# A minibinder against a DUF2442 domain-containing protein

The target was a DUF2442 domain-containing protein.

Target sequence: MAIQAFVATEYGEELDLYIRLNNVEINNHGELSRVKFRGFLSKEAFQNGKRWLWEKDVEFLADVKKPIWEQAYKVLMVEIGSDNYSFID

Starting binder: GPPPRSLFDVLYIIINDDGTITFVYEDGDVEVFTFTVDDDGVLIITAEYDDDDDNVIITYRIWLDGDFLHIYVYYPSDPDNWTLYIYQRRN

The two are predicted to dock like this:
Amino acid sequence: MAIQAFVATEYGEELDLYIRLNNVEINNHGELSRVKFRGFLSKEAFQNGKRWLWEKDVEFLADVKKPIWEQAYKVLMVEIGSDNYSFID
Amino acid sequence: GPPPRSLFDVLYIIINDDGTITFVYEDGDVEVFTFTVDDDGVLIITAEYDDDDDNVIITYRIWLDGDFLHIYVYYPSDPDNWTLYIYQRRN
Repeated sequence: MAIQAFVATEYGEELDLYIRLNNVEINNHGELSRVKFRGFLSKEAFQNGKRWLWEKDVEFLADVKKPIWEQAYKVLMVEIGSDNYSFID
Repeated sequence: GPPPRSLFDVLYIIINDDGTITFVYEDGDVEVFTFTVDDDGVLIITAEYDDDDDNVIITYRIWLDGDFLHIYVYYPSDPDNWTLYIYQRRN
């Protein structure tokens, strides 16, 4: 699962990036969990092992009984404030 | 010694043929742990550290599920106190 979203890179350029969940830290007992997202120039760049152009950490209270990636992507979309995105594979 | 570092900021993980696993962190720090393997193929690390006159034991269980590496970290004396790390396998 990934999203395609318009974000600002470290260099101040706004680009439409292929954004994926990279890794997750899930904590029990109501502690905040963390997820690292990375944005690539394209799906092809990701598949070819190219370096990410954008990175963001997201914290949230995870419901461990439900899919973590869906919860994490929802929080990411709120934090970046993008009105124009699409879910892709 | 000091407690183990959080694995959230690991850049990459190397499982070595000599029965060790290496964690390389984004800031360049490196940690190496010795593991054993259980009957199901799960890698086990047991680490001990001092916490104000107490000896605390932390256990790591490490396995692959499809393209995802899982690292389950818990305290055997308080098994409800756990953290799960999941990483996508890189090629």

All structures and effects of sequence changes described here were computed by prediction, not measured.

## The loop around position 8

Carrying F to D at position 8 and N to E at position 81, the binder was predicted to be weaker than the starting design. Its F8 ring had rested against the target's E25, R34, V35, K36 and D57. Aspartate gave up that packing and put a negative charge beside the target's E25, a likely penalty, while binder S6 lost its hydrogen bonds to target E25 and R34. A new hydrogen bond from binder E81 to target H29 apparently could not compensate.

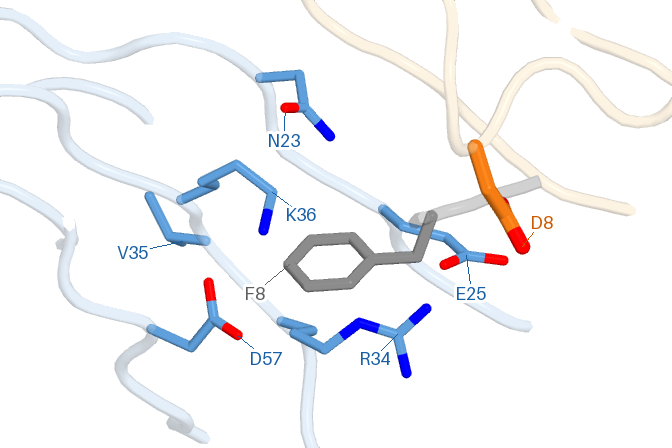
F to D at position 8, with the old side chain gray, the new one orange, and target N23, E25, R34, V35, K36 and D57 blue. In every panel, a dashed line is a polar contact in that particular model; the description keeps to bonds found in a majority of the models.

With F to A at position 8, N to M at position 81 and Y to L at position 85, the binder was expected to bind far less avidly than the starting design. No reliable complex emerged, so I could reason only from the old contacts. Alanine removed the binder's F8 ring, and leucine lacked the hydroxyl that suited its Y85 to hydrogen bonding with target E25.

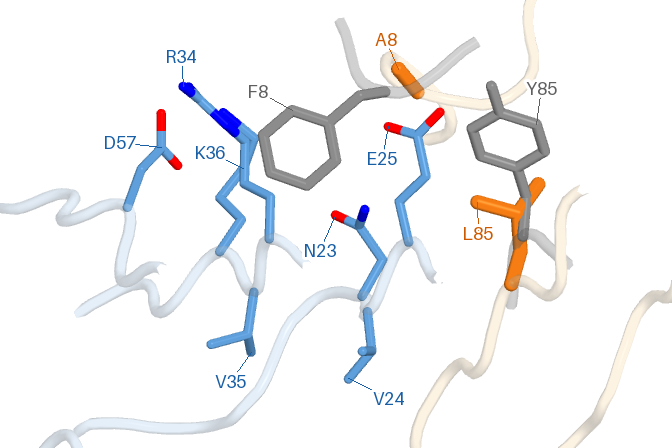
F to A at position 8 and Y to L at position 85, with target residues including E25, R34 and K36.

For the variant with F to K at position 8, E to P at position 26 and L to S at position 84, predicted affinity declined steeply, and the binder's placement was again uncertain. Proline could not keep the glutamate's salt bridges to target K36 and R38, serine offered little to target I26, and lysine replaced the ring beside target R34 and K36. Any of these could have hurt.

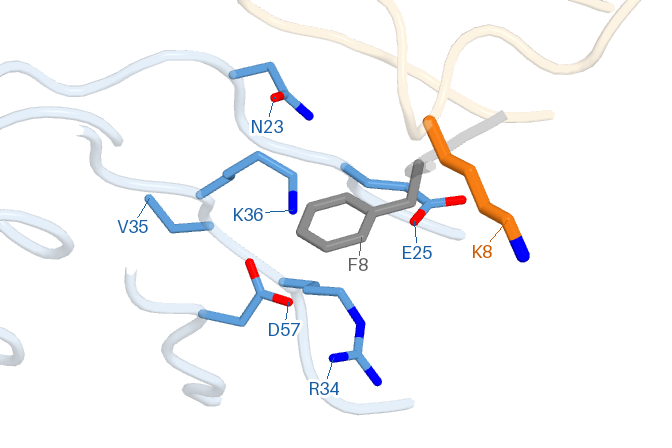
F to K at position 8, with target N23, E25, R34, V35, K36 and D57.

## The pairing strand and the target's basic patch

Tighter binding was computed for I to L at position 86 with Y to F at position 87, and this variant became the running best. Both sat in the binder's eighth strand, which paired with a target strand. Their own contacts were unchanged: L86 packed against and shared backbone hydrogen bonding with target V24, and F87 lay on target N23. Nearby, binder Q88 gained backbone pairing with target N22 and binder F68 reached target L21, though some other contacts lapsed. The longer strand pairing may explain the gain, but neither swap was tested alone.

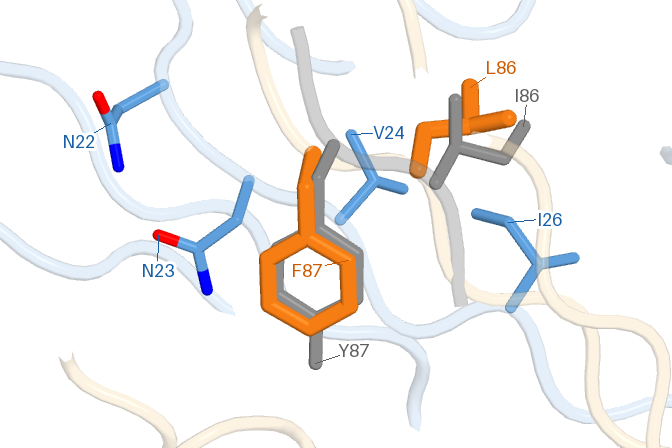
I to L at position 86 and Y to F at position 87, with target N22, N23, V24 and I26.

Carrying the further swaps L to D at position 11, E to D at position 26 and I to E at position 57, the binder was modelled as stronger than the running best, and all three were kept. Binder L11 had only grazed target R38, whereas D11 formed a salt bridge with it and a backbone hydrogen bond to target N22. The shorter acid at position 26 switched from target K36 to R38 and no longer sat close to the like charge of target E55. Position 57 stayed out of the interface, so better charge matching seemed the likeliest reason.

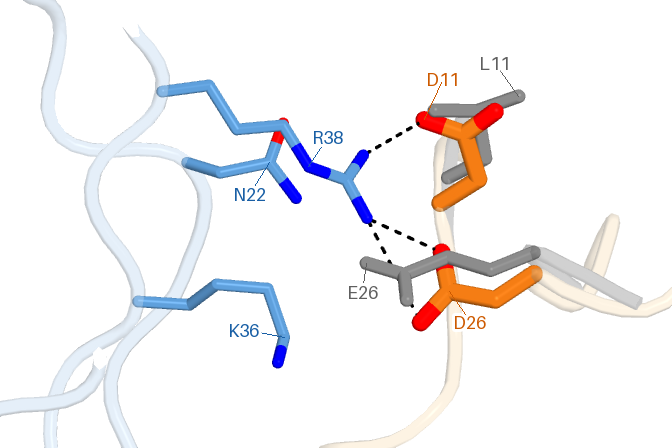
E to D at position 26 and L to D at position 11, with the old binder laid onto the new pose beside target N22, K36 and R38.

## The binder's ends and outlying positions

With E to D at position 31 and R to A at position 90, the binder was predicted to bind less avidly than the running best. Neither acid at position 31 held the target. Binder R90, however, had lain against target F46, which alanine scarcely reached, and binder Q88 also slipped off target L21. Arginine's long chain and flat, charged tip suit an aromatic ring, making its removal the likelier cause.

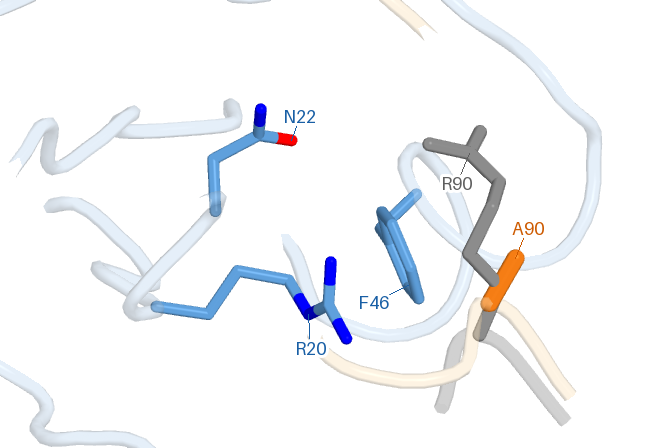
R to A at position 90, with target R20, N22 and F46.

For the variant with P to G at position 4, T to D at position 46 and N to D at position 81, computed affinity held about steady, and the swaps were not kept. The first two positions made no lasting contact before or after, and position 81 only brushed the target's loop at N28.

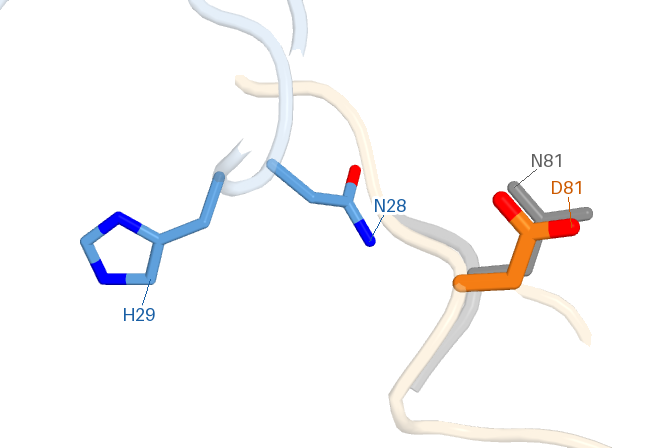
N to D at position 81, with target N28 and H29.

Essentially unaltered binding was computed for P to A at position 3 with E to D at position 31, leaving the running best in place. Neither position engaged the target in either form. This suggested that the swap at position 31 had also been harmless when paired with alanine at position 90.

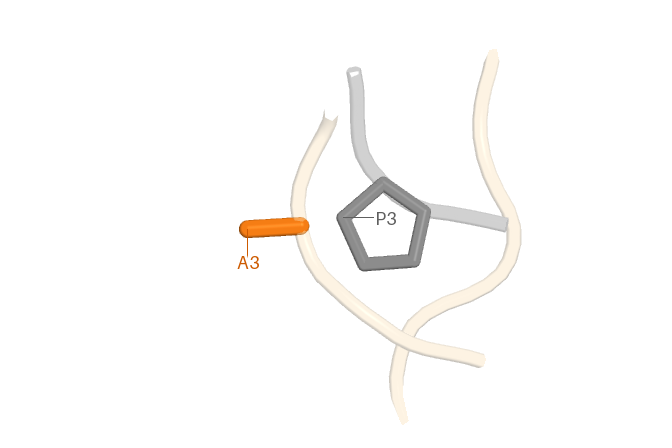
P to A at position 3, with no target residue near enough to draw.

Carrying D to K at position 17, N to D at position 81 and R to A at position 90, the binder was predicted to be weaker than the running best. Position 17 made no lasting contact and position 81 remained marginal. Once more, alanine gave up the packing against target F46, which strengthened the case for arginine at position 90.

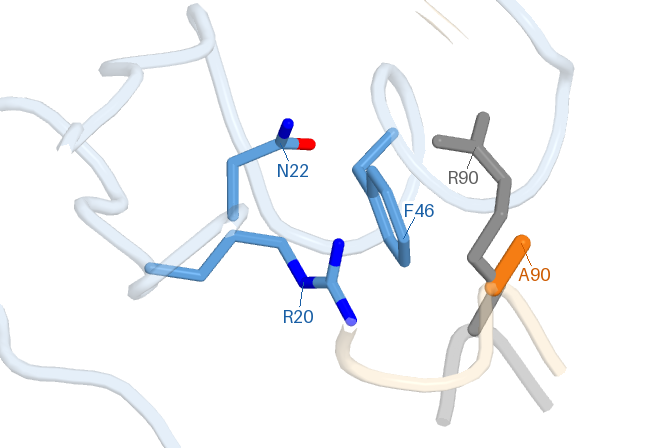
R to A at position 90, beside target R20, N22 and F46.

## Along the eighth strand and the surrounding loops

With L to D at position 7, T to Y at position 83 and F to L at position 87, the binder was expected to bind far less avidly, and it could not be placed with confidence. Binder T83 had packed against target E25, while binder F87 and, faintly, L7 had touched target N23. A bulky tyrosine might have crowded the paired strands, but that remained a guess.

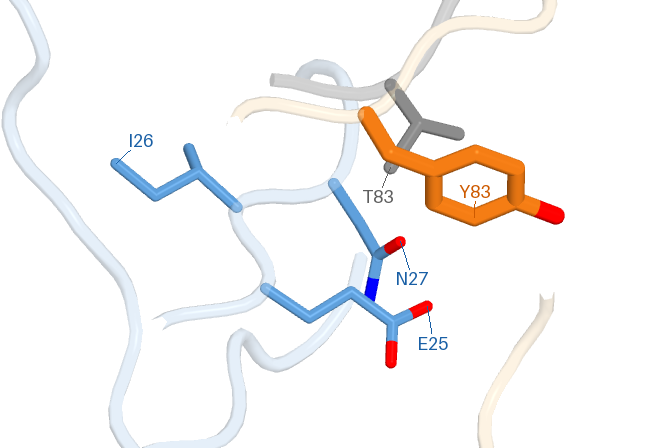
T to Y at position 83, with target E25, I26 and N27.

For the variant with V to I at position 10, D to E at position 26 and D to L at position 67, predicted affinity fell sharply. The restored glutamate bridged target K36 and R38 but again approached target E55. Binder I10 lost the valine's light touch on target N22 and N23, and binder L67 merely grazed target R20. Binder D11 also lost its backbone hydrogen bond to target N22, and binder F68 left target W69. Since glutamate had served in earlier designs, these wider shifts may have mattered too.

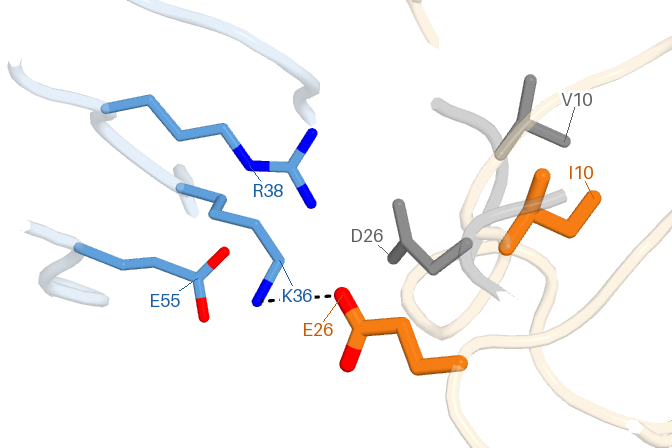
D to E at position 26 and V to I at position 10, with target K36, R38 and E55.

Much the same binding as the running best was computed for E to D at position 31 with P to V at position 76, and neither swap was kept. Both lay outside the interface. Binder Q88 lost its packing on target L21 at no evident cost, so that same loss probably did not explain the variants with alanine at position 90.

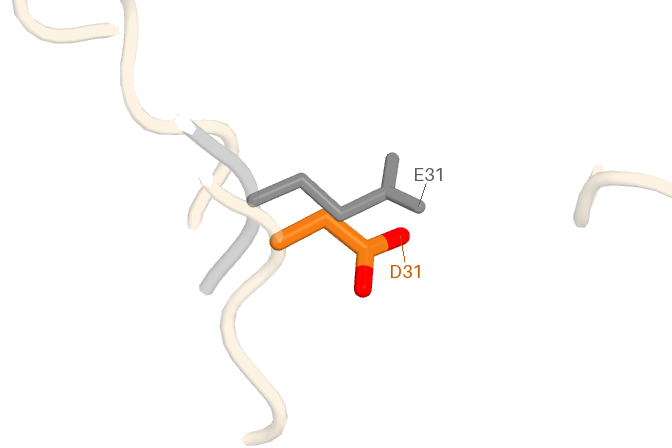
E to D at position 31, with no target residue close enough to show.

Carrying N to L at position 81 and R to E at position 90, the binder was modelled as far weaker than the running best. Its L81 settled against target H29, but its E90 abandoned target F46 altogether. Contacts from binder D11 to target N22 and binder L86 to target I68 also disappeared. An acid is a poor partner for an aromatic face, which could explain a larger drop than with alanine, although the leucine may have contributed.

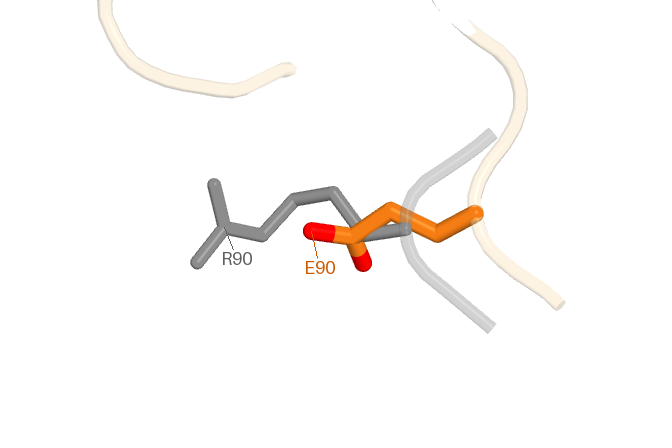
R to E at position 90, with the old binder laid onto the new pose and no target residue near enough to draw.

With F to I at position 68, W to Y at position 82 and Q to Y at position 88, the binder was predicted to bind much less avidly. Its I68 still touched target W69, and its Y82 still held target N28. Binder Q88 had nestled among target M1, R20 and L21, hydrogen bonding to the backbones of M1 and L21. Tyrosine kept only the packing on target L21 and the pairing with target N22, so I suspected the missing amide most.

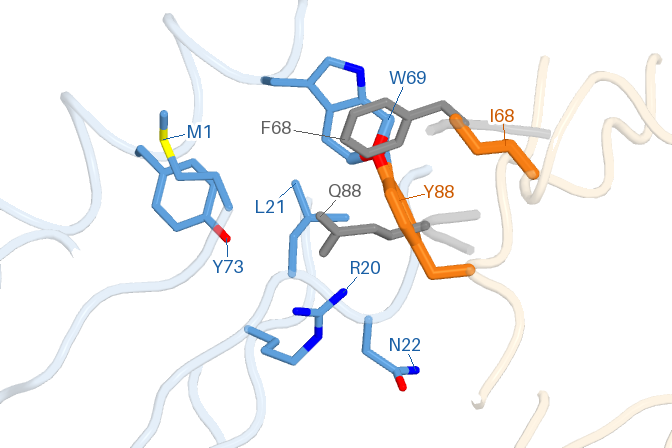
Q to Y at position 88 and F to I at position 68, with target M1, R20, L21, N22, W69 and Y73.

For the variant with L to S at position 7, D to K at position 11 and L to F at position 86, computed affinity dropped steeply, with no dependable binding geometry. Lysine reversed the charge that had paired with target R38. Phenylalanine may also have been too large for the spot where binder L86 met target V24 and I68.

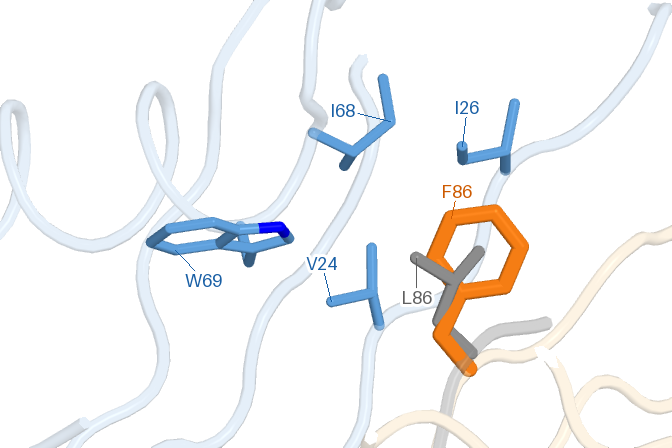
L to F at position 86, with target V24, I26, I68 and W69.

Roughly unaltered binding was computed for D to Q at position 67, N to H at position 81 and F to I at position 87, so the running best stood. Binder Q67 hydrogen bonded to target R20, binder H81 engaged target H29, and binder I87 still covered target N23. Meanwhile, binder D11 and D26 lost their salt bridges to target R38, so gains and losses may have cancelled.

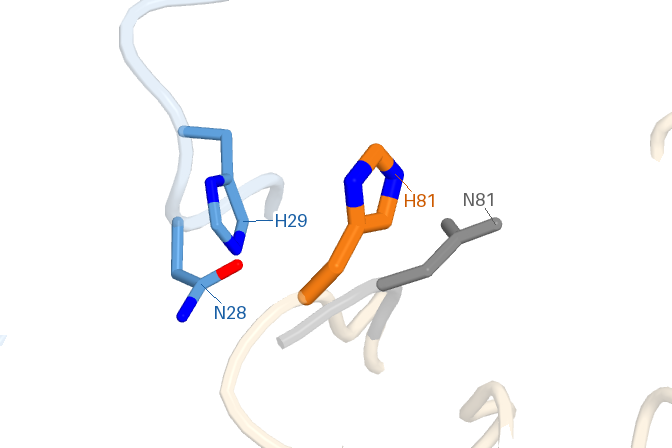
N to H at position 81, with target N28 and H29.

## The whole interface

The best design came from the fifth variant and differed from the start by D11, D26, E57, L86 and F87. It was predicted to bind far better than the starting design, with a confidently modelled interface.

Final binder: GPPPRSLFDVDYIIINDDGTITFVYDDGDVEVFTFTVDDDGVLIITAEYDDDDDNVEITYRIWLDGDFLHIYVYYPSDPDNWTLYLFQRRN

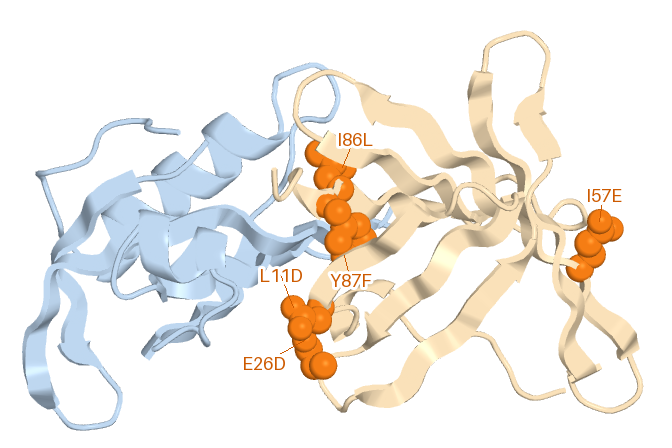
The final complex, with the target pale blue, the binder pale orange, and side chains that differ from the start as orange spheres.

The predictions favored a binder whose residues 82 to 88 ran along the target's N22 to N28, pairing backbones at binder positions 84, 86 and 88. The preferred strand had leucines at 84 and 86 against target I26, V24 and I68, and a compact threonine at 83 and a tyrosine at 85 against target E25. It also had a hydrophobic residue at 87, not necessarily aromatic, and a glutamine at 88 to reach the target's backbone.

Around that strand, they favored phenylalanine at binder position 8, arginine at 90 against target F46, and aspartates at 11 and 26 facing target R38, although those salt bridges appeared replaceable. Variants fared worse when they removed the ring at 8 or the arginine at 90, put a positive charge at 11, or introduced aromatic bulk at 83, 86 or 88. Because every swap came with others, each of these preferences remained an inference.